# Shaping a nanobody against a bacterial N-acetyltransferase domain

The surface this nanobody covers is a strand and a neighbouring helix, with their adjoining loops, on a bacterial N-acetyltransferase domain-containing protein. The strand offers backbone hydrogen bonds, while the helix mixes hydrophobic and polar side chains.

Target sequence: MSPKTREAAEKGLPNALFTVTLYDKDRLIGMGRVIGDGGTVFQIVDIAVLKSYQGQGYGSLIMEHIMQYIKGVAVESTYVSLIADYPADKLYTKFGFIPTEPDSGGMYIKY

Starting nanobody: EVQLQASGGGFVQPGGSLRLSCAASGATVSTNTVGWFRQAPGKEREFVSAIISVIGVIHYYADSVKGRFTISRDNSKNTVYLQMNSLRAEDTATYYCAWLVYNPRRGGRLYWGQGTQVTVSS

Computed backbone of the complex, before any changes:
Amino acid sequence: MSPKTREAAEKGLPNALFTVTLYDKDRLIGMGRVIGDGGTVFQIVDIAVLKSYQGQGYGSLIMEHIMQYIKGVAVESTYVSLIADYPADKLYTKFGFIPTEPDSGGMYIKY
Amino acid sequence: EVQLQASGGGFVQPGGSLRLSCAASGATVSTNTVGWFRQAPGKEREFVSAIISVIGVIHYYADSVKGRFTISRDNSKNTVYLQMNSLRAEDTATYYCAWLVYNPRRGGRLYWGQGTQVTVSS
């Protein structure tokens, strides 16, 4: 997961549609965010679980919270996407996400 | 302060059943995610099941227990239950109830109850 500048975070974080953060006491151990326009397009971003907590089901738990939110607000033609860093694609496949290849691919610019 | 009390563990033969309970104070079962994790000796704690209450209500299970375990809640008693059927030796573990309590300032915080031991052995 790429780090974000403080300026970008201050501009972007208040505009998330849905955010999951998991703390074990004061330690941030996991997170995920949903951004989008609230109807036609949603993107799942910043899915992360602290390394020492991986393999214990927290990633699936985060995704289940996100998918319950999305299912509750999605309507016909709603499109939900994410960029899956390998090997996390296996997690997302369990929730019904499919690769866009070969019909399309992901593209990026980083500033 | 959220306090969780798990109970109902014990010794059972393979194929048997147990029902775990977790009562809470300081948080409401109907408005938070509530569930169970387990930890076998020498292993990391792992997710078992949860009731997830974001917009609707979803009962979610780890693949290893799906079809055998049923999670439920009783809002009037502020209690979550785990009905464990068709128990196997690999289900032997300390079972912890866990509540994810969402706070707008601090995000979702995991609270753990004391564990209850489940031992499946012939």

Numbering is sequential along each chain, not by an antibody scheme. All structures and outcomes here are a structural model's predictions, plausible but unverified.

At the start, the nanobody's CDR3 loop pairs with target T21 and Y23 on the strand. CDR1 and CDR2 meet the helix around target H65 and Q68, and the framework rests near target Q56. Each step makes replacements in the current lead, the best design so far.

## 1. V57N, R106S and L110I

Problem: What do V57N in CDR2 and R106S and L110I in CDR3 do?

Solution: The variant underperforms the start in silico. Binder V57 and R106 only graze the target, whereas L110 pairs with target Y23's backbone and leans on Y58. No reliable pose emerges afterwards, so the cause is unclear.

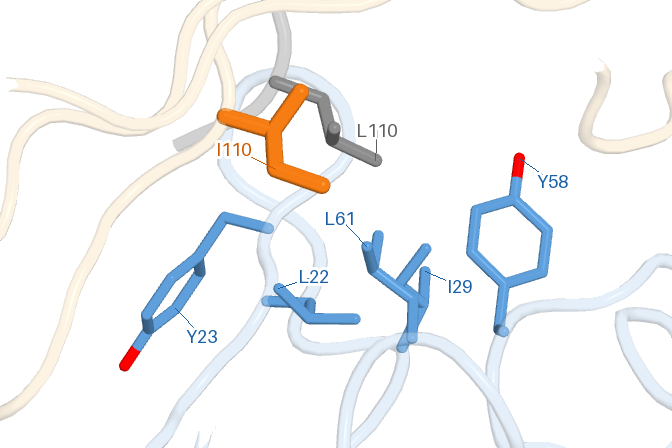
L110I near target L22, Y23 and Y58, with the old side chain gray, the new one orange and target residues blue. Here and below, any dashes link polar atoms that lie close in one sampled model; a bond that most other predictions lack is treated as absent in the text.

## 2. T33Q and G107K

Problem: How does the start take T33Q in CDR1 with G107K in CDR3?

Solution: It underperforms in silico. Binder T33 hydrogen-bonds to target H65, and G107 brushes T21. The longer replacements may not fit, but the model finds no dependable pose to check.

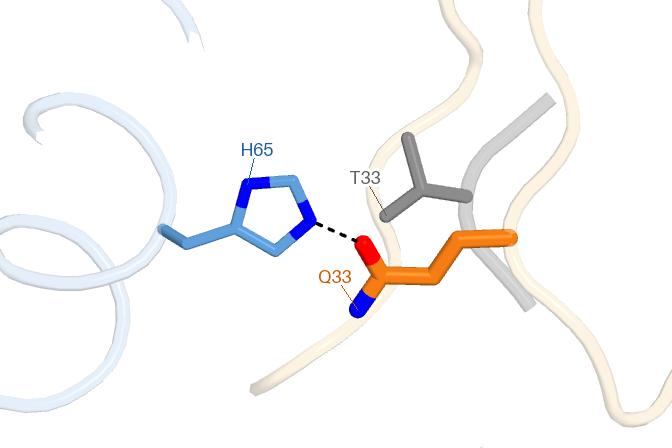
T33Q beside target H65.

## 3. T33Y and L110I

Problem: What about T33Y in CDR1 with L110I in CDR3?

Solution: This pair outperforms the start by a wide margin in silico and becomes the current lead. Binder residue 33 leaves target H65 to pack against Y58 and L61 and hydrogen-bond to Q56's backbone. Binder I110 keeps the strand pairing and adds target D24.

The pose shifts: binder N32 now meets target H65, while F47 loses its backbone bond to Q56. Tyrosine seems suited to a hydrophobic patch with a polar rim, though neither replacement is tested alone.

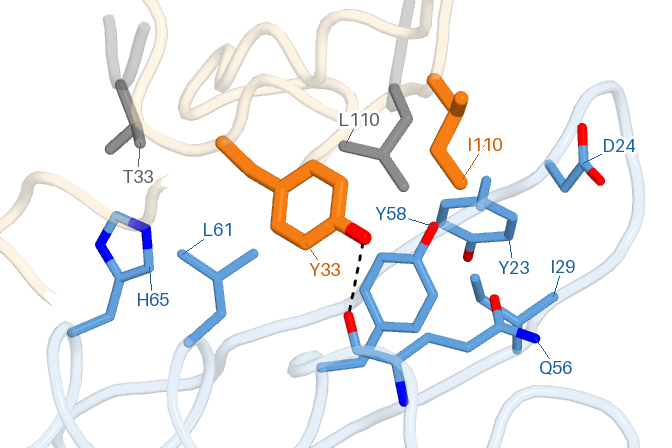
T33Y and L110I among target Y23, D24, Q56, Y58 and L61.

## 4. Y33L and I52F

Problem: How do Y33L in CDR1 and I52F in CDR2 compare?

Solution: In silico, they underperform badly, and the pose becomes uncertain. Leucine cannot make binder Y33's side-chain hydrogen bond. Phenylalanine may crowd the spot where I52 fits against target G57, S60 and L61.

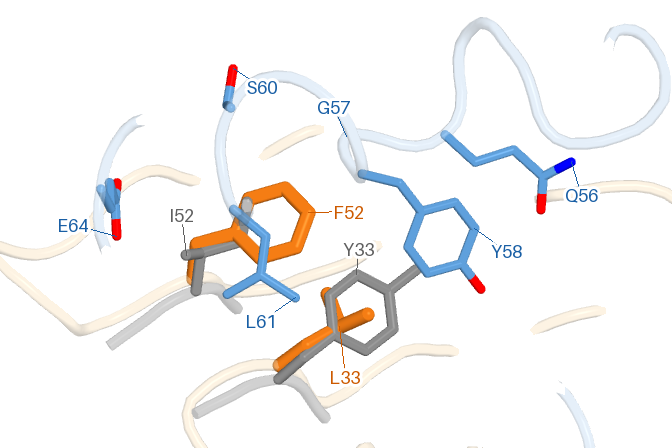
Y33L and I52F near target Q56, G57, Y58 and L61.

## 5. G56P and G107K

Problem: What follows from G56P in CDR2 and G107K in CDR3?

Solution: The design underperforms heavily in silico. Binder K107 reaches target Y23, and R106 gains contacts with F18 and T21. However, binder residue 56 loses its faint touch on target E64, N32 leaves H65, and V54 leaves H65 and Q68. Rigid proline may pull CDR2 off the helix.

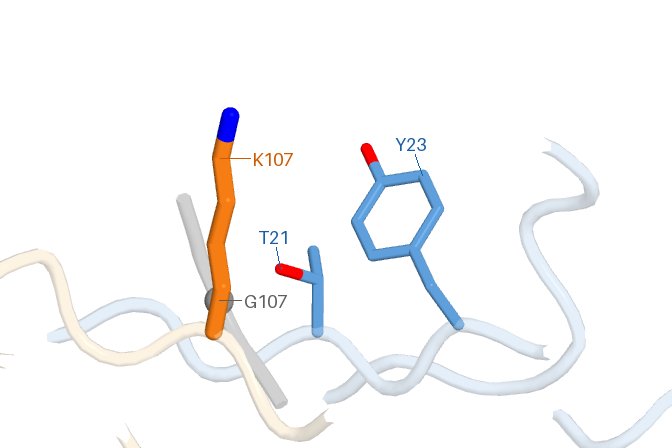
G107K beside target T21 and Y23.

## 6. Y33L, V54K and R109V

Problem: What if Y33L, V54K and R109V change all three CDRs?

Solution: The result strongly underperforms in silico, with no trustworthy pose. Besides removing binder Y33, it adds charge where V54 rests on target E64, H65 and Q68. Valine probably also lacks R109's reach to target Y23 and K25's backbone.

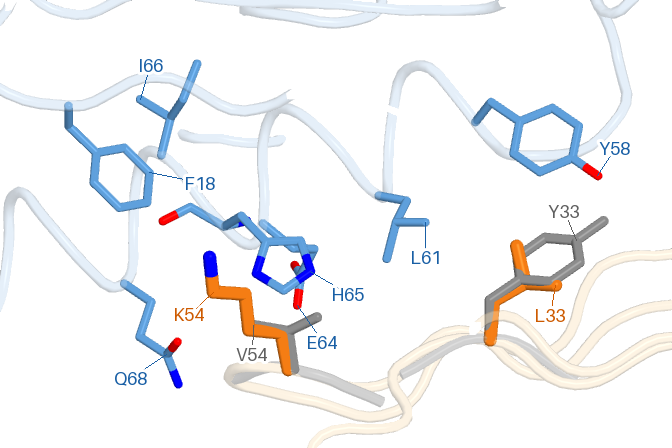
Y33L and V54K, overlaid on the earlier pose, near target Y58, L61, H65 and Q68.

## 7. Y33T, I52R and V54F

Problem: How does Y33T fare alongside I52R and V54F in CDR2?

Solution: A large underperformance in silico. Binder T33 merely skims target L61, R52 keeps only G57, and F54 loses Q68. Binder I55 also gives up its bond to target E64, suggesting a looser fit along the helix.

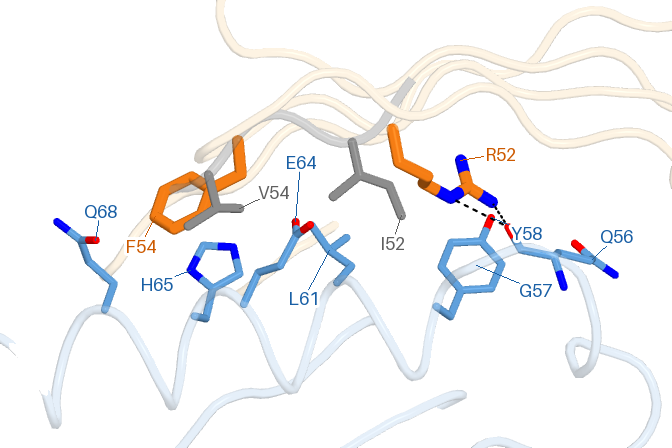
I52R and V54F near target G57, E64, H65 and Q68.

## 8. G107S and I110F

Problem: What do G107S and I110F do within CDR3?

Solution: They underperform the current lead in silico. Yet binder S107 gains a hydrogen bond to target T21, R106 gains contacts with F18 and T21, and F110 keeps isoleucine's partners. The contacts do not explain this result.

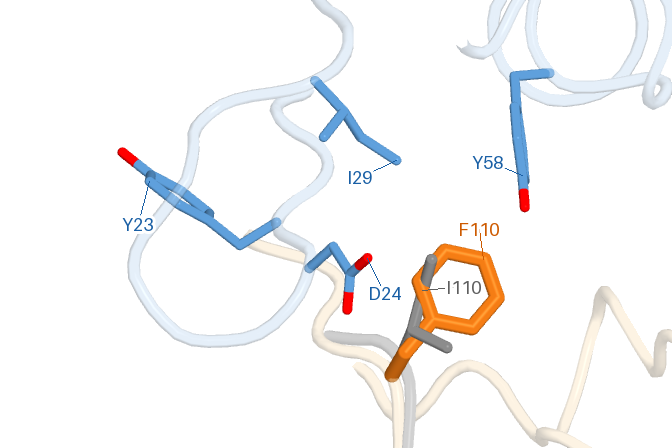
I110F beside target Y23, D24 and Y58.

## 9. N32G, I55R and G108D

Problem: What happens with N32G in CDR1, I55R in CDR2 and G108D in CDR3?

Solution: The trio outperforms in silico and is the new current lead. Binder R55 keeps the backbone bond to target E64 and the packing on M67 and Q68, drops K71, and adds a salt bridge to E64. Binder D108 preserves the pairing with target T21 and Y23, packs on L22 and hydrogen-bonds to H65.

Meanwhile, binder residue 32 lets go of target H65, and I110 leaves Y58. The new polar partnerships plausibly outweigh those losses, but the credit cannot be divided.

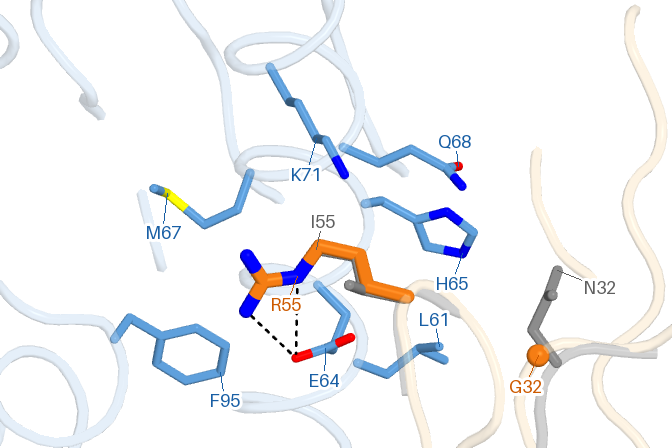
I55R and N32G near target L61, E64, H65, M67 and Q68.

## 10. Y33F, V54F and R109L

Problem: How do Y33F, V54F and R109L, one per CDR, fare?

Solution: They underperform severely in silico, leaving the pose unresolved. Binder F33 lacks the hydroxyl for target Q56, and L109's side chain cannot bond to K25's backbone. Both losses may matter, as may extra bulk at 54.

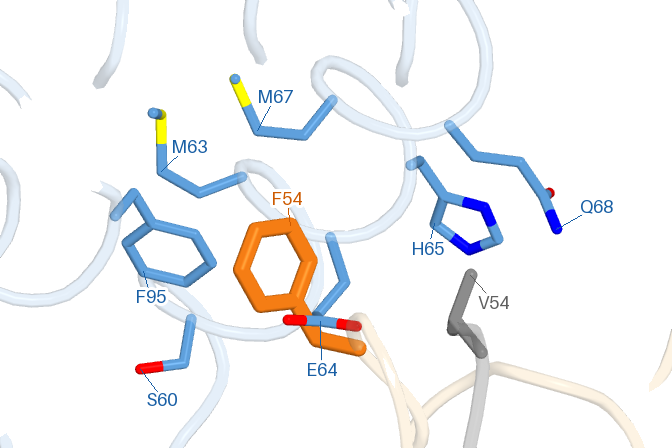
V54F, overlaid on the earlier pose, near target E64, H65 and Q68.

## 11. Y33T, R55L and R109Y

Problem: And Y33T, R55L and R109Y, again across the CDRs?

Solution: In silico, this variant underperforms by far and cannot be placed reliably. It removes binder Y33's ring, R55's charge opposite target E64 and R109's flexible reach to K25. Any could be responsible.

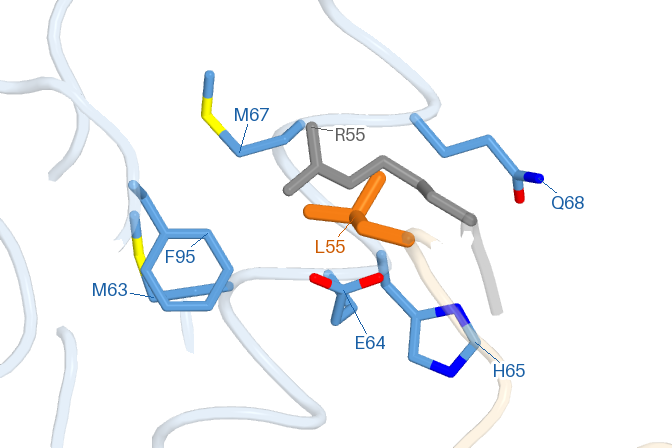
R55L, overlaid on the earlier pose, near target E64, M67 and Q68.

## 12. I52N and I110T

Problem: What comes of I52N in CDR2 and I110T in CDR3?

Solution: The pair underperforms sharply in silico, without a convincing pose. Binder I52 packs on target G57, S60 and L61, and I110 on D24. Smaller polar side chains probably fill these places poorly.

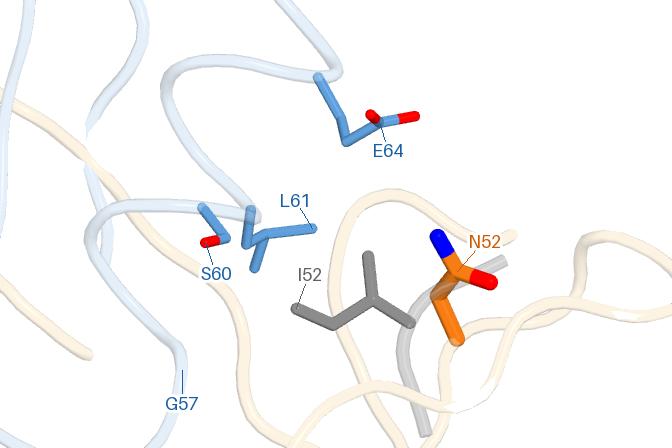
I52N, overlaid on the earlier pose, near target G57, S60 and L61.

## 13. L100H and R106Y

Problem: How does CDR3 respond to L100H and R106Y?

Solution: The design greatly underperforms in silico, and its placement is uncertain. Binder R106 only skirts the strand, but L100 sits against target L22 and Y58. That hydrophobic patch may suit histidine poorly.

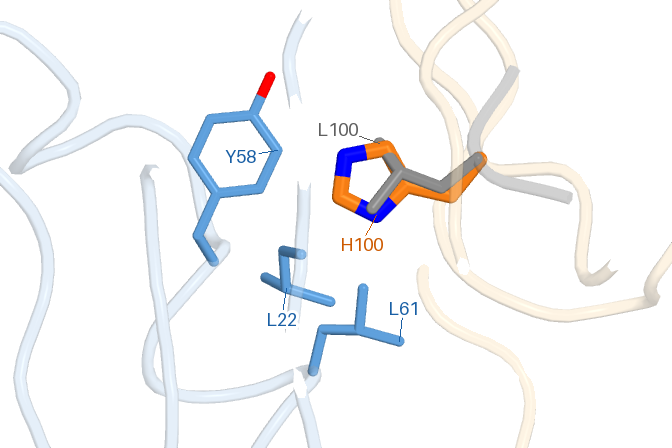
L100H, overlaid on the earlier pose, near target L22, Y58 and L61.

## 14. I52T and G107N

Problem: What about I52T in CDR2 with G107N in CDR3?

Solution: Here the underperformance in silico is large, with no credible pose. Threonine is branched like binder I52 but offers target L61 less hydrophobic surface. Losing glycine's flexibility near target T21 could also contribute.

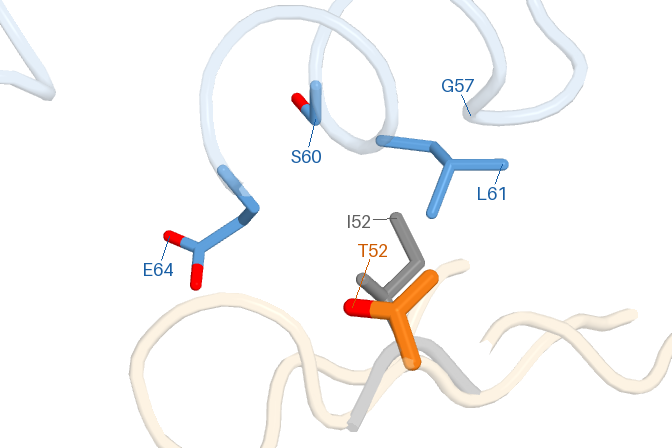
I52T, overlaid on the earlier pose, near target G57, S60 and L61.

## 15. R55S and I110V

Problem: What do R55S in CDR2 and I110V in CDR3 change?

Solution: Together they underperform in silico. Binder V110 keeps isoleucine's contacts, and Y102 gains target H65. Binder S55 hydrogen-bonds to target E64 but loses the salt bridge and the packing on M67 and Q68, the likelier cost.

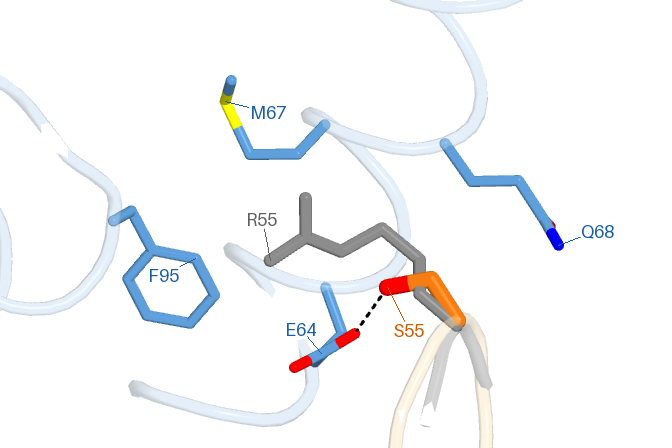
R55S beside target E64, M67 and Q68.

## 16. G32D, R55K and I58V

Problem: How does G32D in CDR1 combine with R55K and I58V in CDR2?

Solution: The combination underperforms steeply in silico. Binder D32 gains a hydrogen bond to target H65, but V58 hardly reaches E64. Binder K55 loses arginine's contacts and lies near target K71, where like charges probably repel.

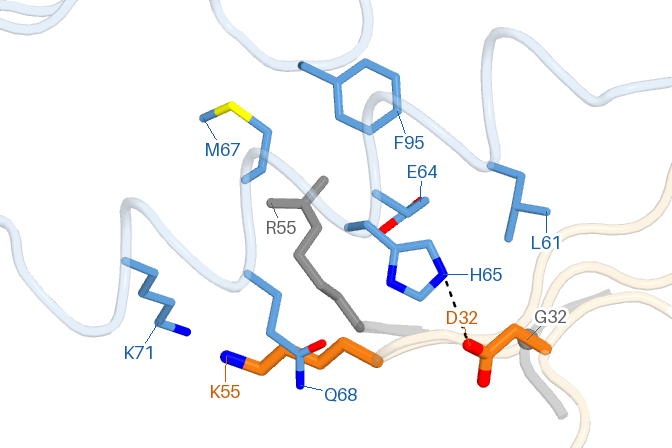
R55K and G32D near target E64, H65 and K71.

## 17. Y33M, L100W and R109Y

Problem: What results from Y33M in CDR1 with L100W and R109Y in CDR3?

Solution: It underperforms dramatically in silico, and no pose is dependable. Binder M33 lacks tyrosine's ring and hydroxyl, W100 may crowd target L22 and Y58, and Y109 may miss K25.

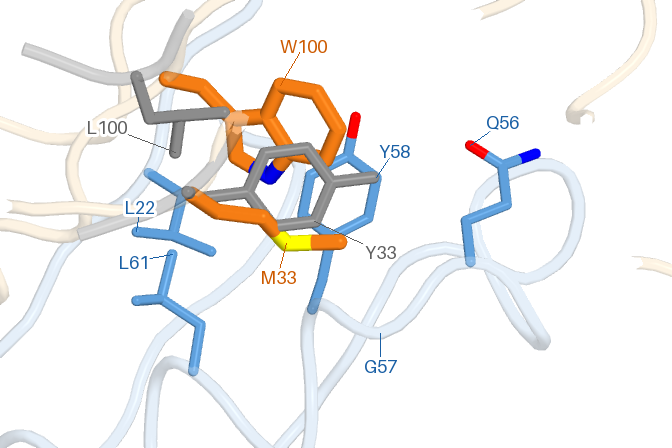
Y33M and L100W, overlaid on the earlier pose, near target L22, Q56 and Y58.

## What this target wants

The best design comes from step 9 and carries N32G, T33Y, I55R, G108D and L110I. It far outperforms the start in silico, with moderate confidence in its predicted interface.

Final nanobody: EVQLQASGGGFVQPGGSLRLSCAASGATVSTGYVGWFRQAPGKEREFVSAIISVRGVIHYYADSVKGRFTISRDNSKNTVYLQMNSLRAEDTATYYCAWLVYNPRRGDRIYWGQGTQVTVSS

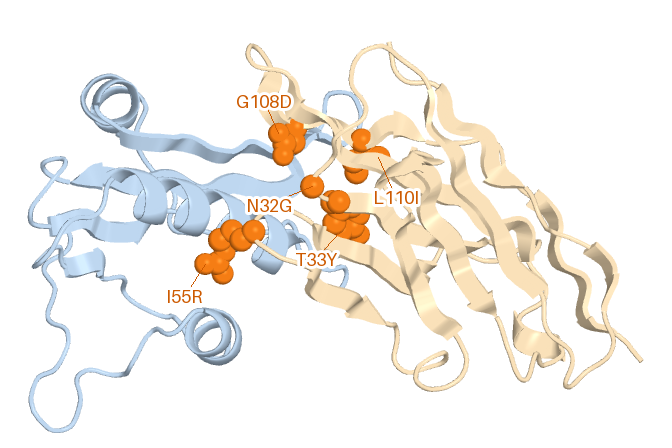
The final complex, with the target pale blue, the binder pale orange and side chains that differ from the start as orange spheres.

Replacements always came in groups, so preferences at single positions are inferences. Along the helix, the predictions favor tyrosine at binder position 33, covering target Y58 and L61 while bonding to Q56's backbone. They also favor compact hydrophobic side chains at binder I52, V54 and L100, and arginine at 55 opposite target E64.

Along the strand, they favor backbone pairing through binder positions 108 and 110. Aspartate at 108 also reaches target H65, arginine at 109 reaches K25's backbone, and isoleucine at 110 rests on D24.

The predictions argue against replacing binder Y33 or R109, putting bulky or polar residues at 52, 54 or 100, proline at 56, or lysine at 55. Extra contacts around 106 and 107 bring no predicted gain in the variants that make them.